Client: The target is antibiotic biosynthesis monooxygenase from Alphaproteobacteria.

Target sequence: MTVARVILINVPEENAIEAERVWKAQCAPLMARQQGCRSEKLMKSLDRPGLYISYAEWDSLEDIDRYRESTDHESIQSETRALQGARAVVWCYQIID

Starting minibinder: GYEDFNPEEREMYDSLMRKAPENPGMESDMVLAMMQYIKSAPEEKKERLNLVLDLFQEIVGQV

This is the structural model for those sequences.
């Protein structure tokens, strides 16, 4: 079962360029190398400045749980901590074919 | 962090941390609810409330 993990990210407009750089340089590579992570893409809203989606496809919820308990996840949290005002909410979906 | 919060701020953080395990899988909903609460709060309180939410969000480890 493929799981789509959607992260809705809101960053204050003045911090958006730096947040984008941090995500691409630090966060995305760590996520992409996780066991069970098939892909990750950061999407920038064309309608609202500072609004992004990280869209990732995973093999299972178990793989996501393992990632969230990992030291790589701790590193991502450390990198995003410096992004003042950033907010993220996460939902997981089953892809229905 | 937590050591820098006054008693009211600590109680708010503790309440969030207490409710999180009682409502597994609702962490994003709690963040959204807190964001709405902060939006309607007095301007002079918003900075401190956002610091409380920053710490909660960090500990629950959503990303």
């Amino acid at each position: 079962m493929t799981v789509a993990r959607v992260i809705l990210i809101n960053v204050p407009e003045e911090n958006a360029i730096e947040a984008e750089r941090v995500w691409k340089a630090q966060c995305a590579p760590l996520m992409a190398r996780q066991q069970g992570c098939r892909s990750e893409k950061l999407m920038k809203s064309l309608d609202r400045p500072g609004l992004y989606i990280s869209y990732a496809e995973w093999d299972s919820l178990e793989d996501i749980d393992r990632y969230r308990e990992s030291t790589d996840h701790e590193s991502i949290q450390s990198e995003t901590r410096a992004l003042q005002g950033a907010r993220a909410v996460v939902w997981c979906y089953q892809i229905i074919d | 962090g937590y050591e820098d919060f006054n008693p009211e701020e600590r109680e708010m953080y503790d309440s969030l941390m207490r409710k999180a395990p009682e409502n597994p899988g609702m962490e994003s909903d709690m963040v959204l609810a807190m964001m709405q609460y902060i939006k309607s709060a007095p301007e002079e309180k918003k900075e401190r409330l956002n610091l409380v939410l920053d710490l909660f969000q960090e500990i629950v480890g959503q990303v």

Consultant: Every structure and outcome here comes from computer prediction, and none is measured.

Client: What do the binder mutations S28->V, L53->K and V63->Y do together in round one?

Consultant: Predicted binding is weaker, with no reliable pose. In the starting design, S28 hydrogen-bonds to the backbone of target V90, L53 rests against target R87, and V63 touches target W23. Valine lacks a hydroxyl, lysine brings positive charge near an arginine, and tyrosine needs more room, so any could be responsible.

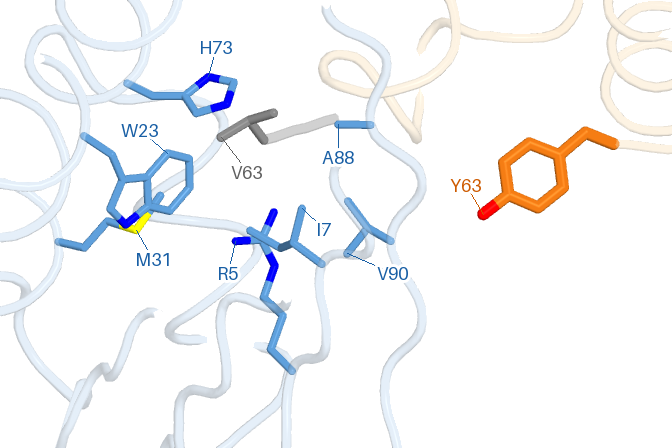
V63->Y, overlaid on the earlier pose near target R5, W23 and H73, with the old side chain gray, the new one orange and target residues blue. Here and below, any dashes link polar atoms that lie close in one sampled model; the text counts only contacts that most of the models share.

Client: What about Q62->D, in the binder's tail?

Consultant: It ranks lower than the starting design, which remains the template. Q62 hydrogen-bonds through its backbone to target R5, and also to the backbone of target A88. The shorter aspartate may not reach A88, but the variant's placement is too uncertain to tell.

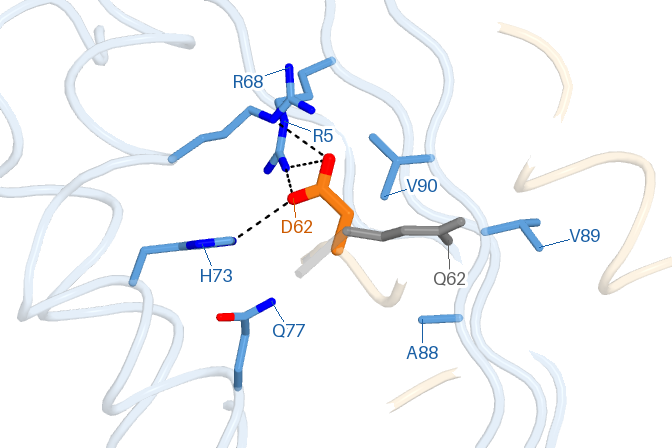
Q62->D near target R5, R68 and A88.

Client: And D54->Y, in the third helix?

Consultant: Predicted affinity falls, and no dependable pose emerges. D54 forms a salt bridge with target R87, which a neutral tyrosine cannot replace.

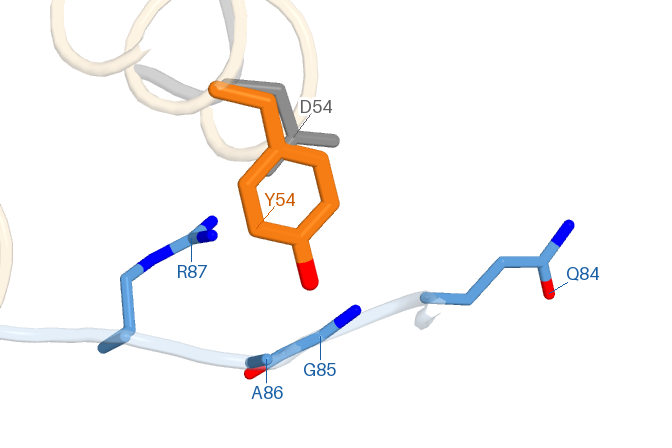
D54->Y, overlaid on the earlier pose near target A86 and R87.

Client: How does K39->E fare, in the second helix?

Consultant: Predicted binding is reduced, and the binder's position becomes uncertain. K39 has no lasting contact with the target, so the contacts don't explain this.

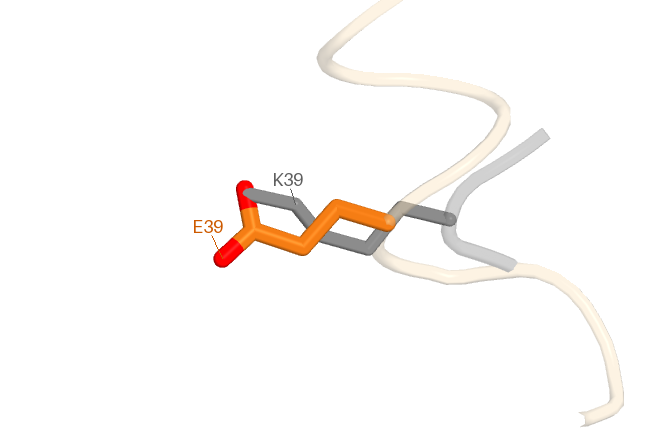
K39->E, with no target residue close enough to draw.

Client: Suppose L32->F, K39->E and Q62->D come together?

Consultant: Predicted binding is stronger, and this becomes the template. L32 lay against target V89 and W91, whereas F32 meets L8 and W91. D62 forms salt bridges with target R5 and R68, hydrogen-bonds to H73 and touches V90. E39 makes no steady contact. Binder D29 gains a hydrogen bond to target W91 and the tail's backbone bonds shift, while binder E58 loses its salt bridge to target R81. Two of these mutations ranked lower alone, so their effect seems to depend on context.

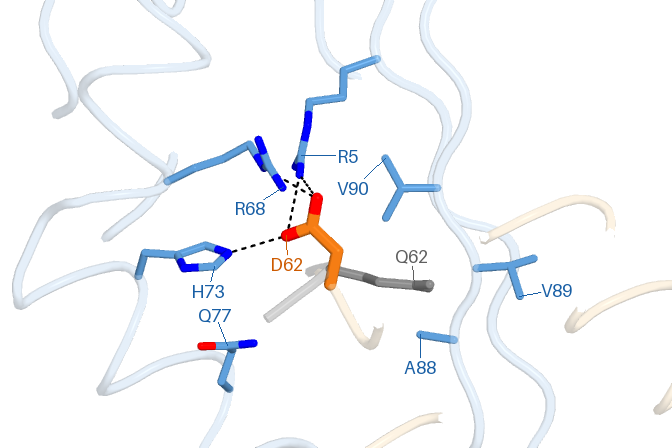
Q62->D among target R5, R68, H73 and V90.

Client: What if F32->L restores the leucine?

Consultant: That probably ranks lower, so F32 stays. Leucine keeps target W91 but misses L8, and binder V63 loses touch with target T80. The larger ring may span this hydrophobic patch better.

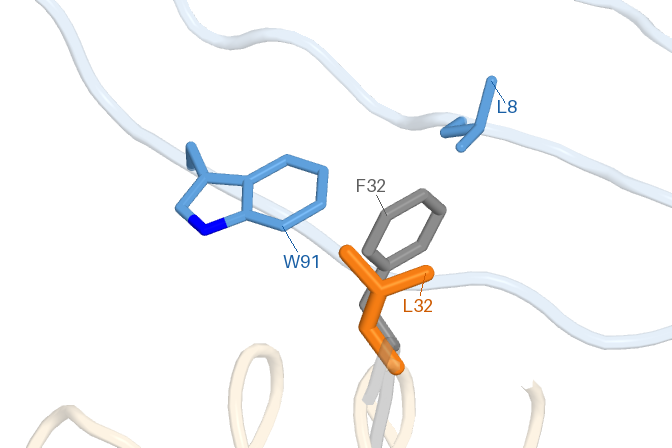
F32->L beside target L8 and W91.

Client: How about L53->R, D54->S and Q57->N?

Consultant: Predicted affinity falls sharply, leaving no trustworthy pose. All three original residues contact target R87, and Q57 also bonds to the backbone of target A88. Adding a positive charge, removing a negative one and shortening the amide could each disrupt this cluster.

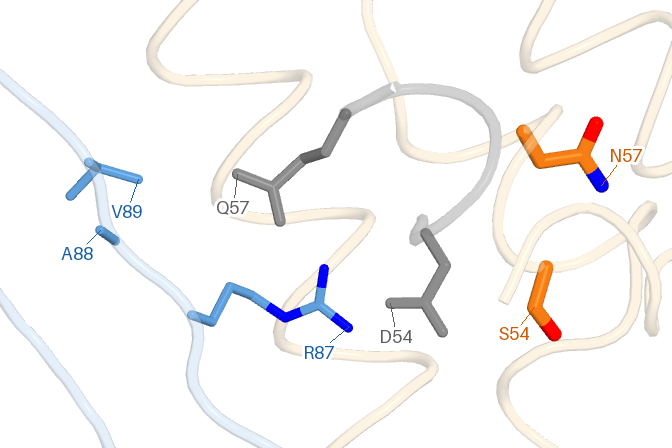
Q57->N and D54->S, overlaid on the earlier pose near target R87, A88 and V89.

Client: What does M35->D do?

Consultant: Predicted binding is much weaker, and the binder has no convincing placement. M35 lies against target R87. Aspartate might seem a natural partner for arginine, but this spot appears to suit a long, nonpolar side chain.

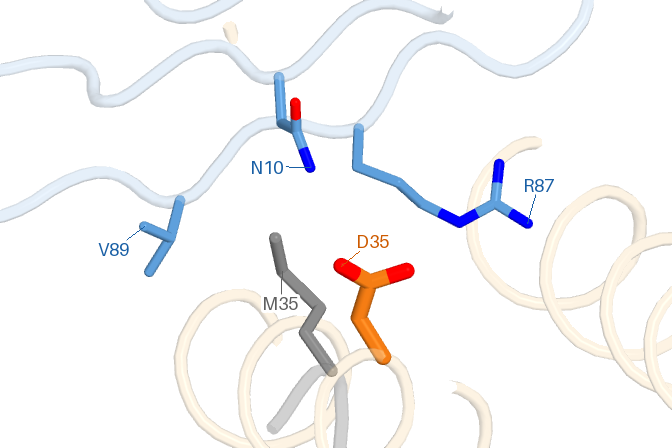
M35->D near target N10, R87 and V89.

Client: And G61->L, in the tail?

Consultant: It ranks lower. Leucine keeps glycine's backbone bond to target Q77, adds one to R81, and nestles against T80, R81 and A88. However, binder D62 loses its salt bridge to target R5 and its contact with V90, and binder F32 loses target L8. The added bulk seems to displace more useful interactions.

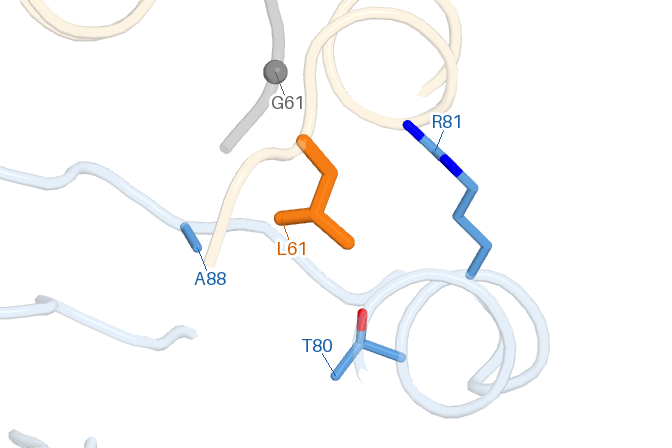
G61->L beside target T80, R81 and A88.

Client: What comes of E58->Y?

Consultant: Predicted affinity rises, and Y58 joins the template. E58 only grazes target R81 by now, while Y58 packs against it and bonds to it through the backbone. Binder Q57 also picks up a bond to the backbone of target A86. An aromatic ring offers arginine a broad surface, which may explain the gain.

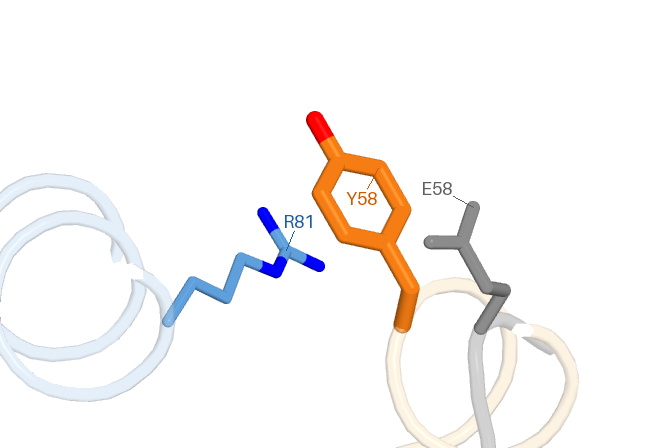
E58->Y beside target R81.

Client: And next door, Q57->I?

Consultant: Predicted binding is reduced. Isoleucine still touches target R87, but has no amide to bond with the backbone of A86 and A88. Those hydrogen bonds are probably what this position contributes.

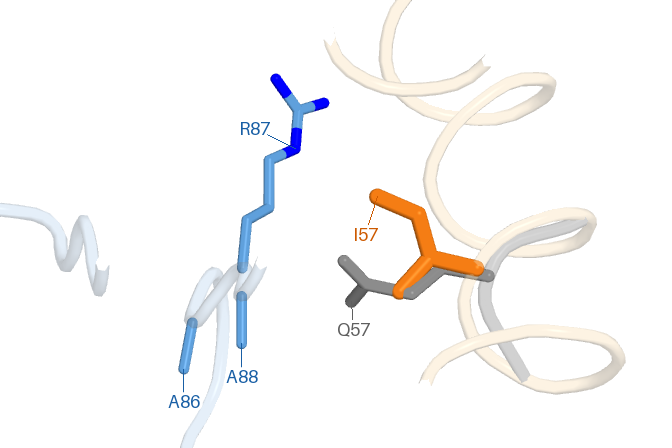
Q57->I beside target A86, R87 and A88.

Client: What about R10->K, in the first helix?

Consultant: The variant ranks lower. Neither residue steadily touches the target, so the contacts offer no reason.

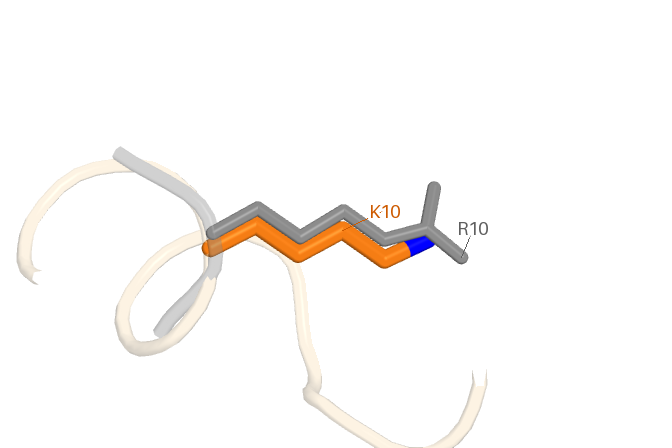
R10->K, with no target residue within drawing range.

Client: How does S28->L turn out?

Consultant: Predicted binding is far weaker, without a credible pose. S28 sits against target V89 and V90 and hydrogen-bonds to the V90 backbone. Leucine, like the earlier valine, is larger and has no hydroxyl, suggesting that this spot needs something small and polar.

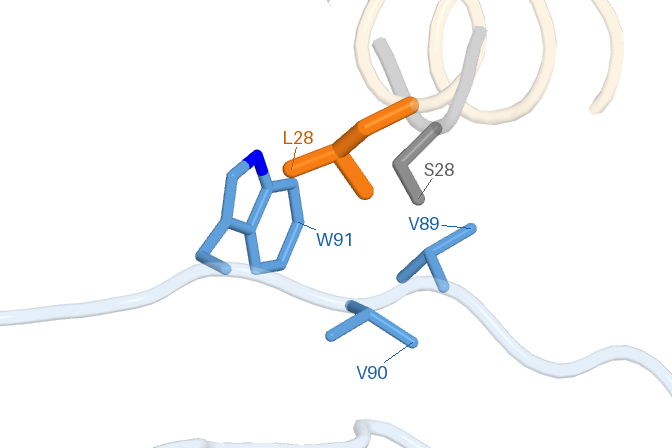
S28->L, overlaid on the earlier pose near target V89, V90 and W91.

Client: And D54->G?

Consultant: Predicted affinity drops steeply. The salt bridge to target R87 disappears, as does a hydrogen bond from binder N50 to that arginine, and binder D62 loses its packing against target R68. A new salt bridge between binder E39 and target R48 does not compensate. Tyrosine, serine and glycine all remove the charge here, which points to the acid mattering, and glycine may also loosen the helix.

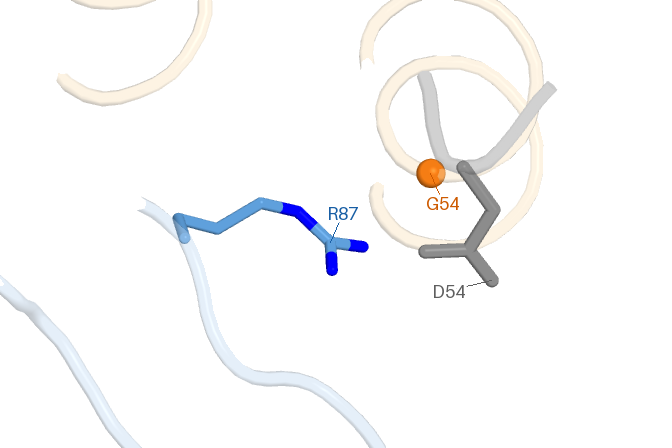
D54->G beside target R87.

Client: What happens with L53->M?

Consultant: It ranks far lower. Methionine contacts target R87 just as leucine does, and binder M35 even gains target N10, so the contacts leave the drop unexplained.

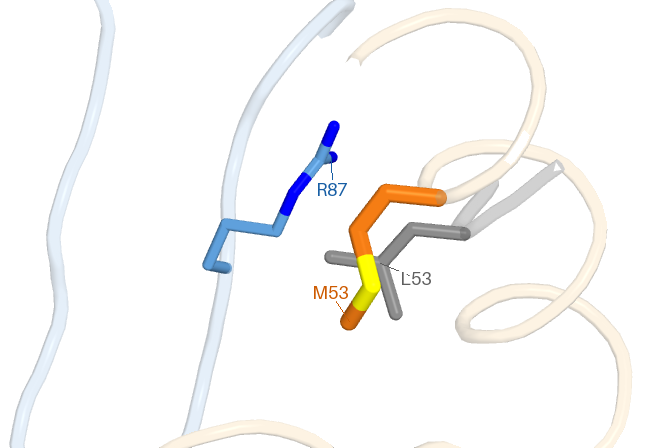
L53->M beside target R87.

Client: And V31->I, in the second helix?

Consultant: Predicted binding is improved, and I31 is carried forward. Both residues rest on target V89, and isoleucine's extra carbon may make the fit snugger.

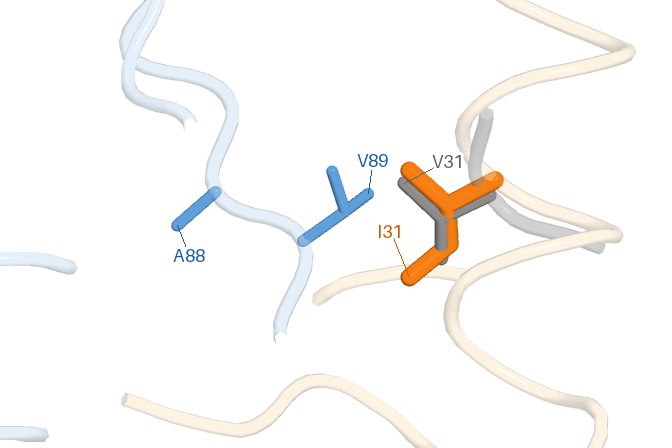
V31->I beside target A88 and V89.

Client: What about F32->Y, E39->K and K45->I together?

Consultant: Predicted binding is greatly reduced, with no reliable pose, so the template stands. F32 covers target L8, V89 and W91, where tyrosine's hydroxyl might be poorly accommodated. E39 and K45 have no steady target contacts, but their mutations cannot be ruled out as causes.

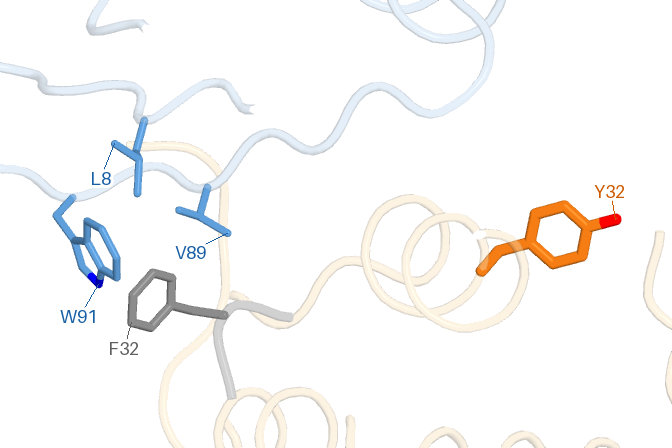
F32->Y, overlaid on the earlier pose near target L8, V89 and W91.

Client: Which design comes out best overall?

Consultant: The one carrying V31->I, L32->F, K39->E, E58->Y and Q62->D. It ranks far higher than the start, and its interface is predicted with confidence.

Final sequence: GYEDFNPEEREMYDSLMRKAPENPGMESDMIFAMMQYIESAPEEKKERLNLVLDLFQYIVGDV

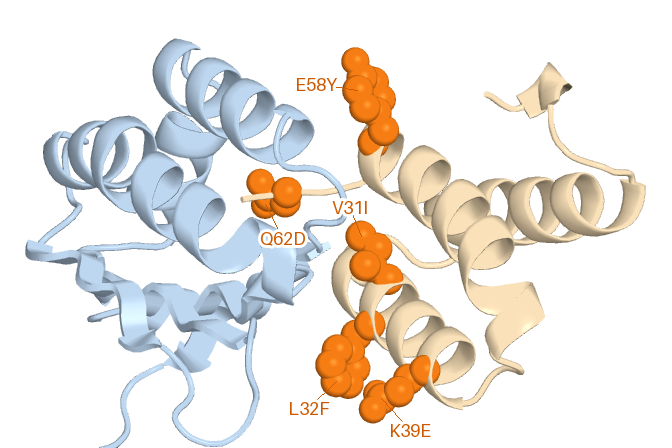
The whole final complex, with the target pale blue, the binder pale orange and side chains that differ from the start as orange spheres.

Client: So what does this target want from a binder?

Consultant: The predictions favor a close fit along the target strand from R87 to W91. Target R87 is the hub, held by an acid at binder position 54, amides at 50 and 57, and nonpolar packing from M35 and L53. Q57 and the small S28 also hydrogen-bond to the target's backbone. The hydrophobic patch of target L8, V89 and W91 suits isoleucine at binder position 31 and probably phenylalanine at 32.

Further along, the predictions favor tyrosine at binder position 58 against target R81, and glycine at 61. Binder D62 pairs with target R5 and R68, though it is favored only alongside other mutations.

They disfavor bulk at binder positions 28 and 61, an acid at 35, and losing the charge at 54 or the hydrogen bonds at 57. Even mild swaps such as L53->M and R10->K can lower predicted affinity, so similar chemistry is no guarantee.